Client: The target is acyl carrier protein.

Target sequence: MNNTLESATDTLDRVNEIVLEQVPDLAVRIGPADRFSQDLGIDSLTFVDILVKVEKNFDIEIDDDELASVQTVQDILDLIARKQ

Starting minibinder: MKERERERERKERIREKARNILRKYDIIFKGMSREALRELAKELGIDVDLEGLSREQLELVIAVKLARIEEEEEEEEKQ

A model of the two together, with the target as the first chain:
């Protein structure tokens, strides 16, 4: 059993739970390549809420200058991996 | 450490201010073109690469910058 693969899958599931808490009517399965704005239709206020919950859930701090770098769900996963 | 806790608290205040700014200016931002949002960001001195940002990312970086200005003004008032 690959511990790294299970951890990455668990992280994706946790991030997707946060997104669905904020956008419960999201009609599509959330994949790592989905863009928050262009593909998921998430507005800027909801996006801030998602990022704050990610910070709290994973006990990380996302710098203000990193906010512009987050376009996809994978970008959040990459940030979490770097910050943990 | 007290320094890390103070910094986290300041960041949290800035994030809450940014949320309030996004709520307050929602209609105004939605009425602006992407180019107008980029120009506003430039006027505010935001120095990231703005060309690749979505409208929502532009609104976010603008709101965070305004929130930081607001926080700095409040900190100076407490002297």
């Amino acid at each position: 059993m690959n511990n790294t693969l299970e951890s990455a899958t668990d992280t994706l599931d946790r991030v997707n739970e946060i997104v669905l808490e904020q956008v419960p009517d999201l009609a599509v399965r959330i994949g790592p390549a989905d863009r928050f704005s262009q593909d998921l239709g998430i507005d800027s206020l909801t996006f801030v809420d998602i990022l704050v919950k990610v910070e709290k859930n994973f006990d990380i701090e996302i710098d203000d200058d990193e906010l512009a770098s987050v376009q996809t769900v994978q970008d959040i996963l990459d940030l979490i991996a770097r910050k943990q | 450490m007290k320094e890390r806790e103070r910094e986290r608290e300041r960041k949290e205040r800035i994030r809450e201010k940014a949320r309030n700014i996004l709520r307050k200016y929602d209609i105004i931002f939605k009425g602006m073109s992407r180019e107008a949002l980029r120009e506003l960001a430039k006027e505010l001195g935001i120095d990231v690469d703005l060309e690749g940002l979505s409208r929502e990312q532009l609104e976010l970086v603008i709101a965070v910058k305004l929130a930081r200005i607001e926080e700095e003004e409040e900190e100076e008032e407490k002297q």

Consultant: Every structure and outcome here is a computed prediction, with no laboratory measurement behind it.

Client: The first mutant carries Arg15→Gln, Arg19→Gln, Leu22→Asp and Leu60→Val. What do the original residues touch?

Consultant: In the binder's first helix, Arg15 forms salt bridges with target Glu55 and Asp64 and a hydrogen bond to the Ile62 backbone. Arg19 pairs with target Asp49 and lies against Leu45 and Val48, while Leu22 meets Ser44 and Leu45. In the binder's third helix, Leu60 rests on target Phe47 and Leu67.

The mutant ranks far worse, with no reliable bound arrangement. Removing positive charges and adding a negative one probably suits this acidic surface poorly, though the shorter side chain at 60 could also contribute.

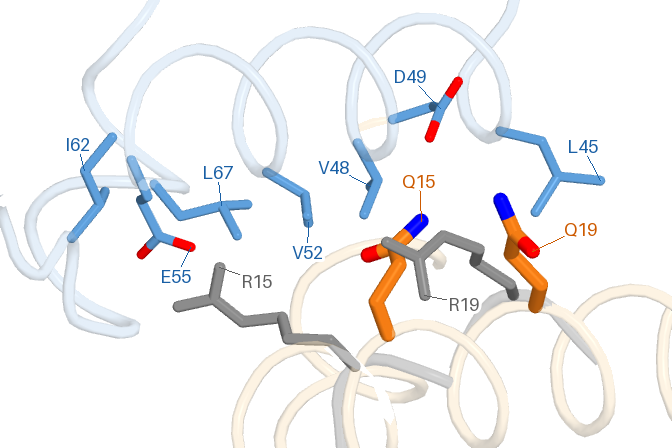
Arg15→Gln and Arg19→Gln near target Asp49 and Glu55, with old side chains gray, new ones orange and target residues blue. Dashes in these pictures mark polar contacts in a single prediction; the text follows the consensus of the predictions, so the two can differ.

Client: What about Lys11→Asn?

Consultant: Lys11, in the first helix, pairs with target Glu61 and Asp63. The mutant ranks better and becomes the best design so far. Asn11 only grazes target Glu55 and Glu61; binder Arg8 gains a salt bridge to target Asp59, and Arg15 loses its bridge to Asp64. These contacts don't readily explain the gain.

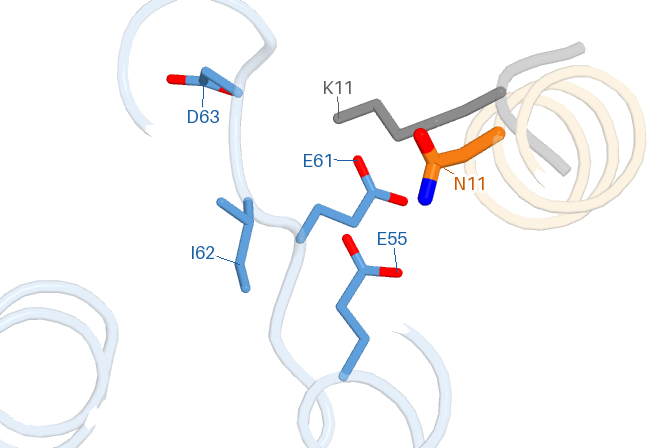
Lys11→Asn with target Glu55, Glu61 and Asp63.

Client: And Gly52→Lys, in the loop before the third helix?

Consultant: Gly52 hardly reaches target Gln71. The ranking is essentially unchanged, so glycine stays. Lysine makes equally little contact, although binder Arg15 regains target Asp64.

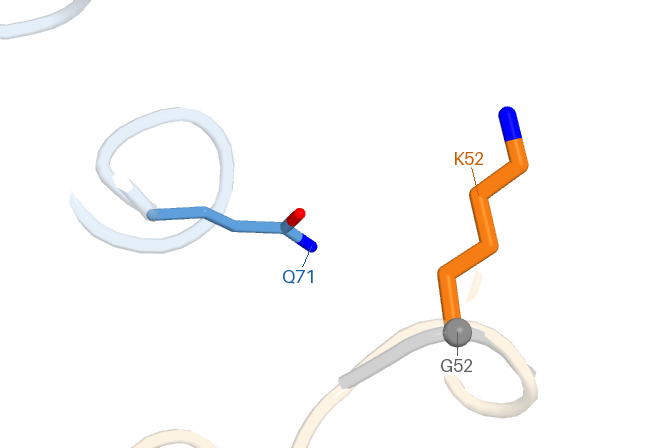
Gly52→Lys beside target Gln71.

Client: How do Arg23→Ile and Val61→Leu fare together?

Consultant: Arg23, in the first helix, leans on target Leu45, and Val61, in the third, on target Ala68. This pair ranks better, and both carry forward. Ile23 keeps Leu45, while the longer Leu61 reaches Leu67 as well as Ala68. Binder Leu60 also settles against target Leu67, and Arg15 recovers Asp64. Better hydrophobic coverage is a plausible reason, with the credit undivided.

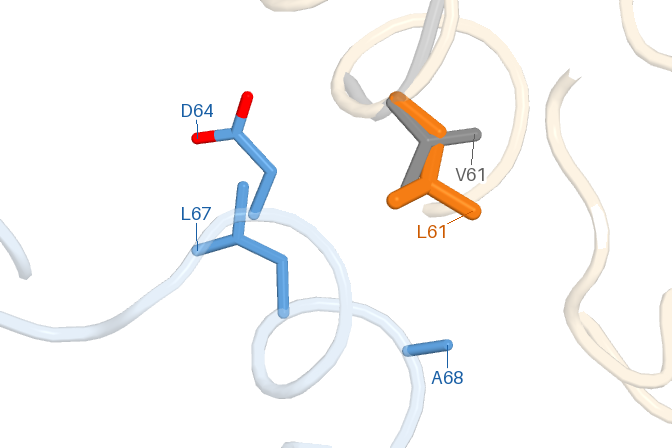
Val61→Leu with target Asp64, Leu67 and Ala68.

Client: Suppose we combine Arg4→Lys, Leu53→Met, Glu56→His and Gln57→Ile.

Consultant: Arg4 pairs with target Asp59, and the loop's Leu53 touches target Ala68. In the third helix, Glu56 hydrogen-bonds to target Ser37 and contacts Asp43 and Ser44, while Gln57 bonds to the backbone of target Ala68 and Val70.

The combination ranks worse. Met53 keeps Ala68, but Lys4 scarcely meets Asp59, His56 retains only Asp43, and Ile57 lies on Phe47. Isoleucine's side chain cannot hydrogen-bond, and the lost polar links may outweigh its new packing.

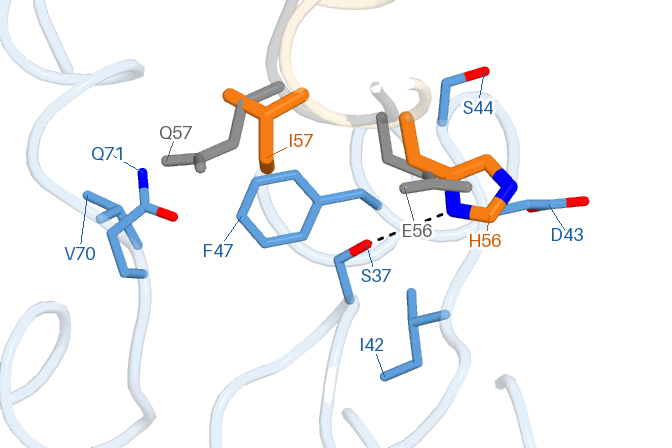
Glu56→His and Gln57→Ile with target Ser37, Asp43, Phe47 and Val70.

Client: What happens with Arg19→Tyr, Leu53→Tyr and Arg68→Phe?

Consultant: Arg19 pairs with target Asp49, Leu53 contacts target Ala68, and Arg68, in the third helix, pairs with target Asp64. With the aromatics, the design ranks far worse and has no dependable placement on the target. Rings cannot replace salt bridges, and their bulk may also be a problem.

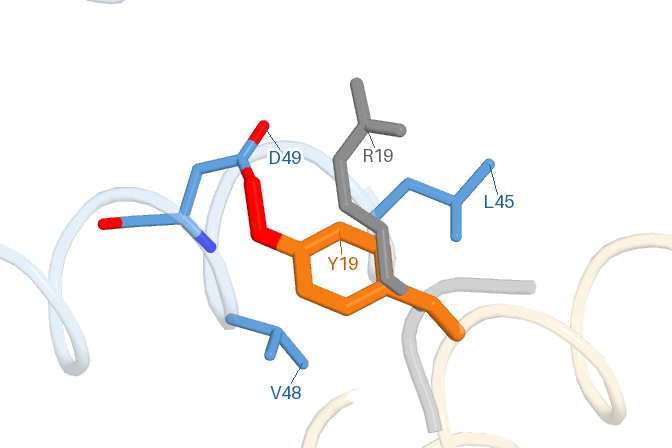
Arg19→Tyr near target Leu45, Val48 and Asp49.

Client: Does Glu39→Arg matter?

Consultant: Glu39 sits in the second helix, without lasting target contact. The mutant ranks about the same and is set aside. Arginine finds no steady partner either, so added positive charge seems to offer little away from the interface.

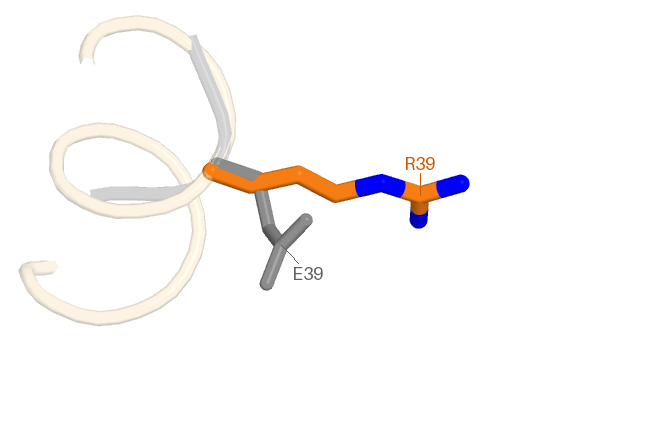
Glu39→Arg, with no target residue close enough to draw.

Client: How about Glu7→Asn, Leu53→Phe and Ser54→Ala?

Consultant: Glu7, in the first helix, is near the like-charged target Glu61. In the loop, Leu53 meets target Ala68 and Ser54 brushes target Ser37 and Gln38. These rank worse. Asn7 removes the like charge, Phe53 keeps Ala68, and Ala54 rests on Gln38. However, binder Glu56 loses its hydrogen bond to Ser37 and packing on Ser44, and Arg19 leaves target Val48, which may account for the decline.

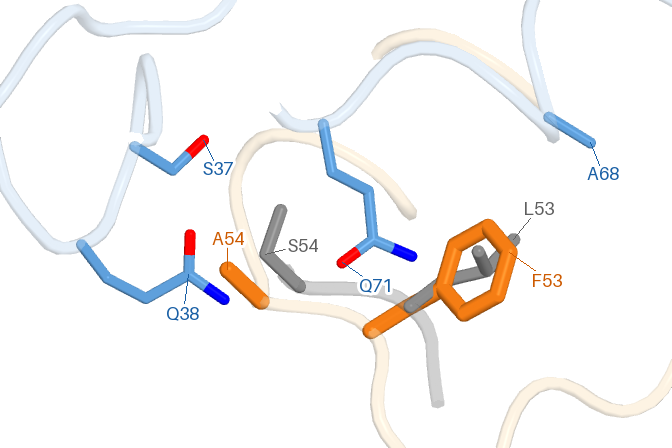
Leu53→Phe and Ser54→Ala with target Ser37, Gln38 and Ala68.

Client: And Arg15→Ala, Ile23→Val and Leu61→Gln?

Consultant: Arg15 engages target Val52, Glu55, Asp64 and the Ile62 backbone. Ile23 covers target Leu45, and Leu61 covers Leu67 and Ala68. The result ranks far worse, and no trustworthy complex emerges. Alanine cannot supply arginine's bonds, and glutamine puts a polar group on a hydrophobic patch; either could be responsible.

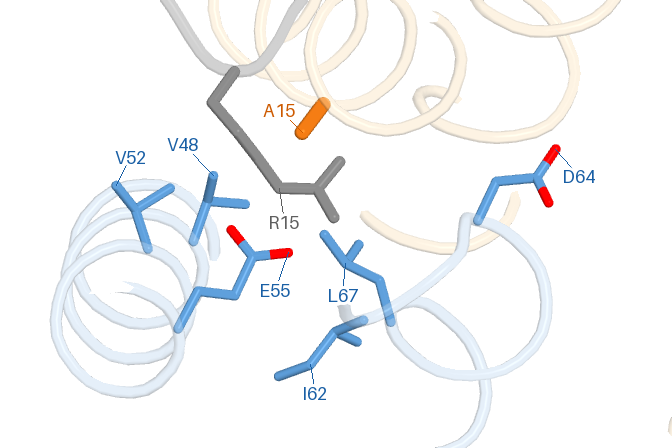
Arg15→Ala with target Val52, Glu55, Ile62 and Asp64.

Client: What does Leu60→Phe do alone?

Consultant: Leu60 nestles against target Phe47, Val48 and Leu67. Phenylalanine ranks worse. It keeps those partners and adds Leu51, but binder Arg15 loses target Asp64, and both Arg19 and Leu22 lose Val48. Despite new hydrogen bonds from binder Arg8 and Ser54, the ring may unsettle the first helix in this setting.

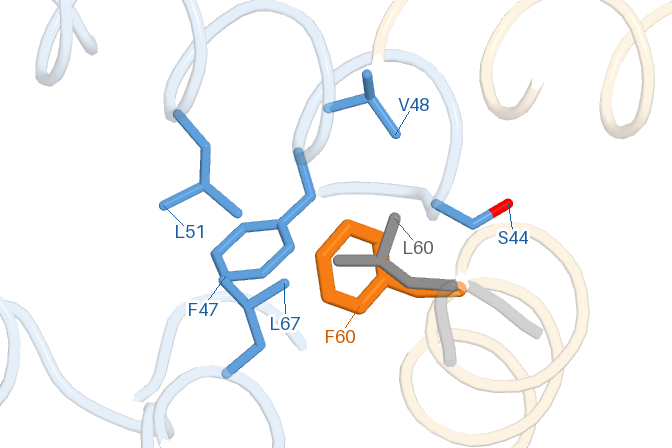
Leu60→Phe among target Phe47, Val48, Leu51 and Leu67.

Client: Consider Asn11→Arg, Arg15→Phe, Leu22→Met and Glu56→Met.

Consultant: Asn11 now hydrogen-bonds to target Glu55, and Arg15 holds Glu55, Asp64 and the Ile62 backbone. Leu22 lies across target Ser44, Leu45 and Val48, and Glu56 bonds to Ser37.

This set ranks worse, though it still docks. Arg11 takes over the Glu55 bridge and Ile62 bond, perhaps partly standing in for Arg15. Phe15 lies on target Val48, Val52 and Glu55, Met22 keeps leucine's partners, and Met56 adds Phe36 and Phe47. The extra packing apparently fails to repay the lost bonds to Asp64 and Ser37.

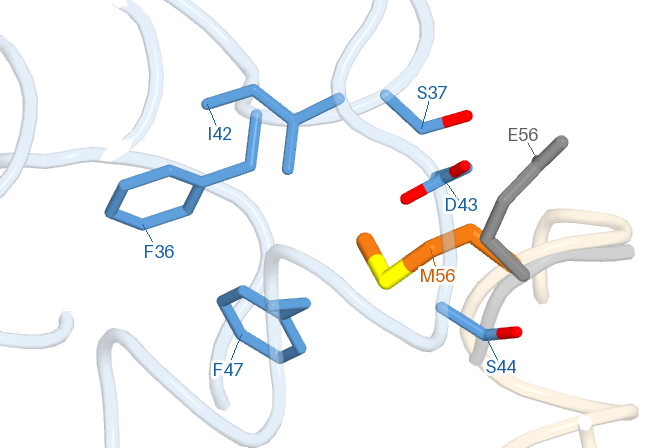
Glu56→Met with target Phe36, Ser37, Asp43 and Phe47.

Client: What if Glu7→Arg, Glu59→Ile and Leu60→Phe come together?

Consultant: Glu7 is close to target Glu61, Glu59 in the third helix hydrogen-bonds to target Ser44, and Leu60 meets Phe47, Val48 and Leu67. The mutant ranks better, making it the best design so far. Arg7 only skims Glu61, Ile59 rests on Ser44, and Phe60 adds Ser44 and Leu51. Binder Arg15 again loses Asp64, and Arg19 loses Val48. Since Phe60 alone ranks worse, one or both companions appear to tip the balance, possibly by removing negative charge near an acidic target.

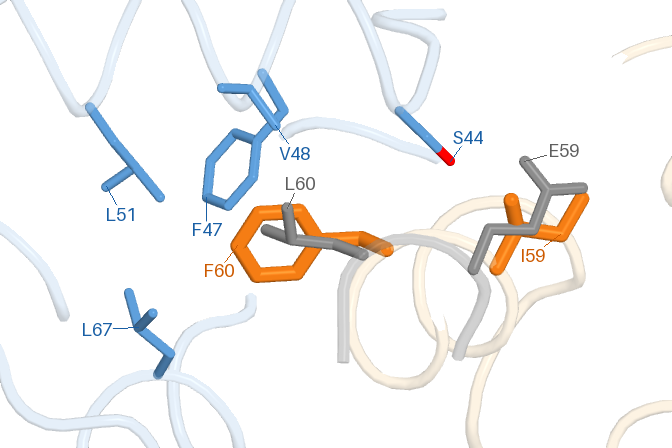
Leu60→Phe and Glu59→Ile with target Ser44, Phe47, Leu51 and Leu67.

Client: What about Arg8→Lys with Arg15→Asn?

Consultant: Arg8, in the first helix, pairs with target Asp59 and has a backbone hydrogen bond with Glu61. Arg15 holds target Glu55 and the Ile62 backbone. The pair ranks far worse, leaving the binder's position uncertain. Lysine preserves the charge, so suspicion falls more on the short, neutral Asn15, though neither is tested alone.

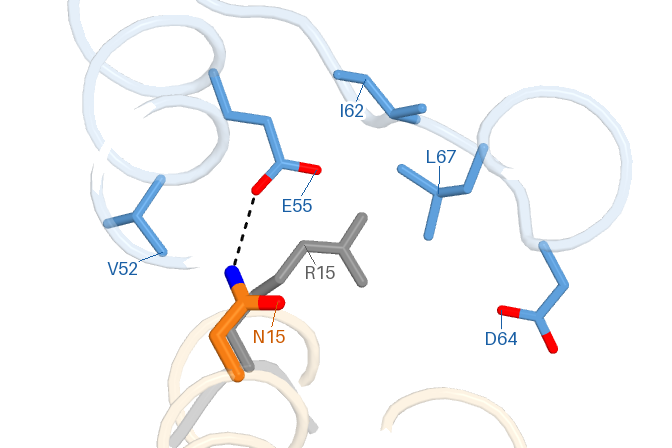
Arg15→Asn near target Val52, Glu55 and Ile62.

Client: And Arg7→Glu, Gly52→Asn, Leu53→Met and Leu61→Val?

Consultant: Arg7, Gly52 and Leu53 only brush target Glu61, Gln38 and Gln71, respectively, while Leu61 covers Leu67 and Ala68. Together the mutations rank worse. Glu7 has no steady contact, Asn52 stays peripheral, Met53 reaches Ala68, and Val61 gives up Leu67. That lost packing and the restored negative charge are both plausible costs.

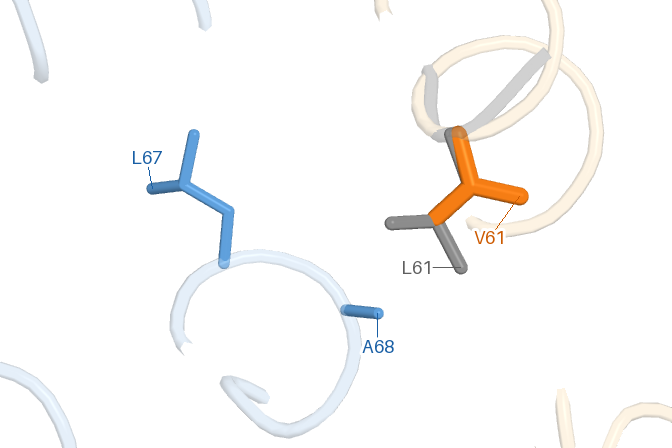
Leu61→Val with target Leu67 and Ala68.

Client: How do Arg4→Gln, Leu53→Phe and Arg68→Ala compare?

Consultant: Arg4 pairs with target Asp59, Leu53 grazes Gln71, and Arg68 pairs with Asp64. The ranking hardly moves, and the best design so far stands. Both bridges disappear, but Phe53 meets target Ala68, binder Arg15 regains Asp64, and binder Val64 meets Leu67. These outer arginines look dispensable, at least with such compensation.

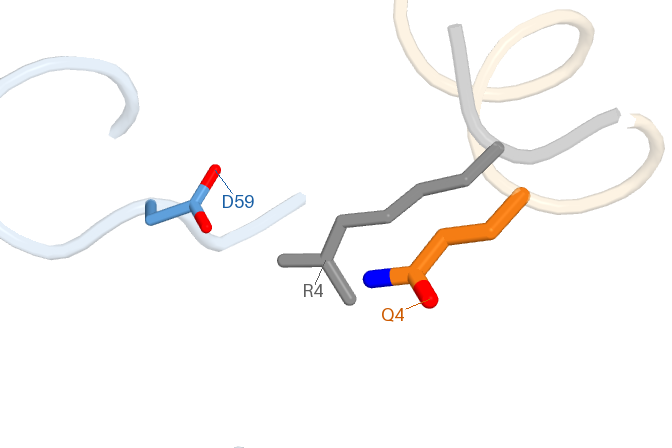
Arg4→Gln beside target Asp59.

Client: Take Glu16→Ala, Gly52→Lys, Leu53→His and Ser54→Asp.

Consultant: Glu16, in the first helix, has no lasting target partner. Gly52 and Leu53 lightly touch target Gln38 and Gln71, respectively, and Ser54 now hydrogen-bonds to Ser37. This mutant ranks better, and all its mutations are kept. His53 bonds to the backbone of target Ala68, Asp54 preserves the Ser37 bond, and binder Gln57 gains one to Gln71. Ala16 and Lys52 contact little or nothing. The added hydrogen bonds may explain the gain, but no mutation is isolated.

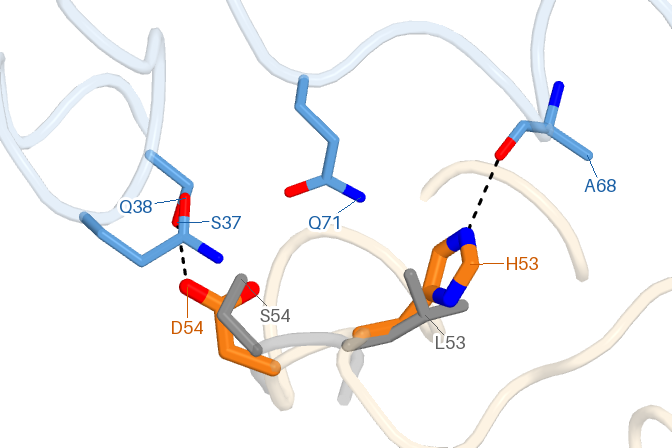
Ser54→Asp and Leu53→His with target Ser37, Gln38, Ala68 and Gln71.

Client: What of Asp54→Thr?

Consultant: Asp54 hydrogen-bonds to target Ser37 and lies against Gln38. Threonine ranks about level, so aspartate stays. Thr54 keeps both contacts, while binder Gln57 trades its bond to Gln38 for packing on Ser37. A small hydrogen-bonding side chain seems sufficient here, charged or not.

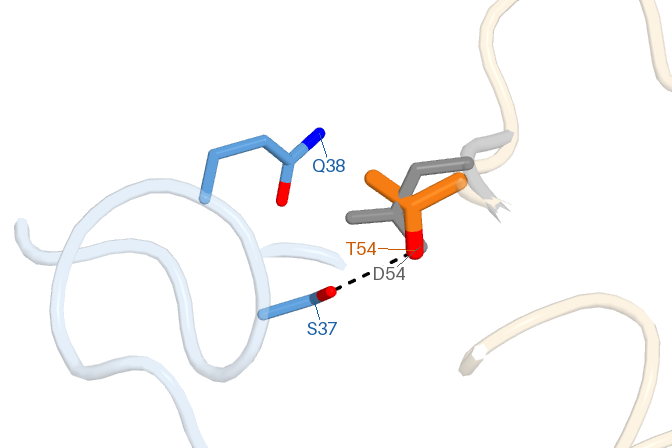
Asp54→Thr with target Ser37 and Gln38.

Client: And Arg7→Ala, Arg19→Asn and Phe60→Leu?

Consultant: Arg7 now pairs with target Glu61, and Arg19 with Asp49. Phe60 spans target Ser44, Phe47, Val48, Leu51 and Leu67. The mutant ranks far worse. Both salt bridges vanish, Asn19 keeps only Leu45, and Leu60 retains just Phe47 and Leu67; binder Ile59 also leaves Ser44. Leucine serves well in earlier designs, so the lost charges are likely at least part of the cost.

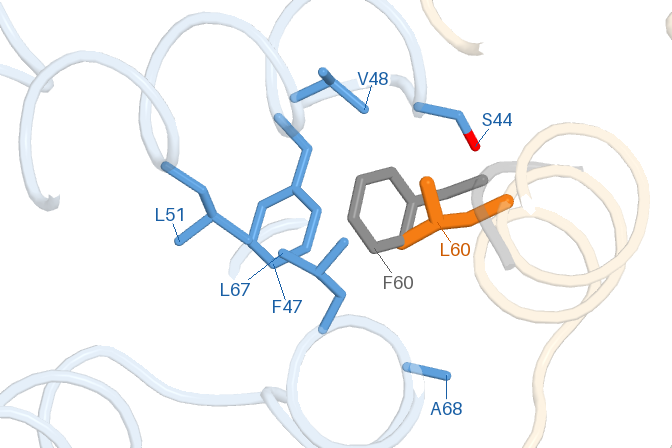
Phe60→Leu with target Phe47, Val48, Leu51 and Leu67.

Client: Which design comes out best overall?

Consultant: The one combining Glu7→Arg, Lys11→Asn, Glu16→Ala, Arg23→Ile, Gly52→Lys, Leu53→His, Ser54→Asp, Glu59→Ile, Leu60→Phe and Val61→Leu. It ranks far better than the start, with a confidently predicted interface.

Its sequence: MKERERRRERNERIRAKARNILIKYDIIFKGMSREALRELAKELGIDVDLEKHDREQLIFLIAVKLARIEEEEEEEEKQ

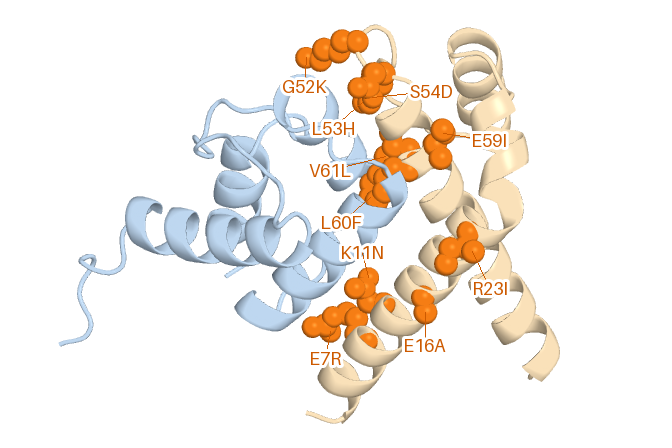
The final complex, target pale blue and binder pale orange, with side chains that differ from the start as orange spheres.

Client: So what does this target want from a binder?

Consultant: The predictions favor a hydrophobic center bordered by positive charges and hydrogen bonds. Binder Leu22 and Ile23 cover target Leu45, Phe60 covers Phe47, Val48 and Leu51, and Leu61 covers Leu67 and Ala68. Phenylalanine at 60 is favored only in company, arriving with Arg7 and Ile59.

Along the first helix, they favor Arg15 facing target Glu55 and the Ile62 backbone, and Arg19 facing Asp49. Every mutant replacing either ranks worse, although each also carries other mutations. Arg7 suits target Glu61, yet neutral asparagine beats lysine at 11, so a salt bridge is no guarantee. Binder positions 53, 54, 56 and 57 suit polar side chains that bond to target Ala68's backbone, Ser37, Ser44, and Gln38 or Gln71, respectively.

The predictions argue against stripping the central arginines, shortening Leu61, putting polar groups on the hydrophobic patch, or trading hydrogen bonds at 56 and 57 for packing alone.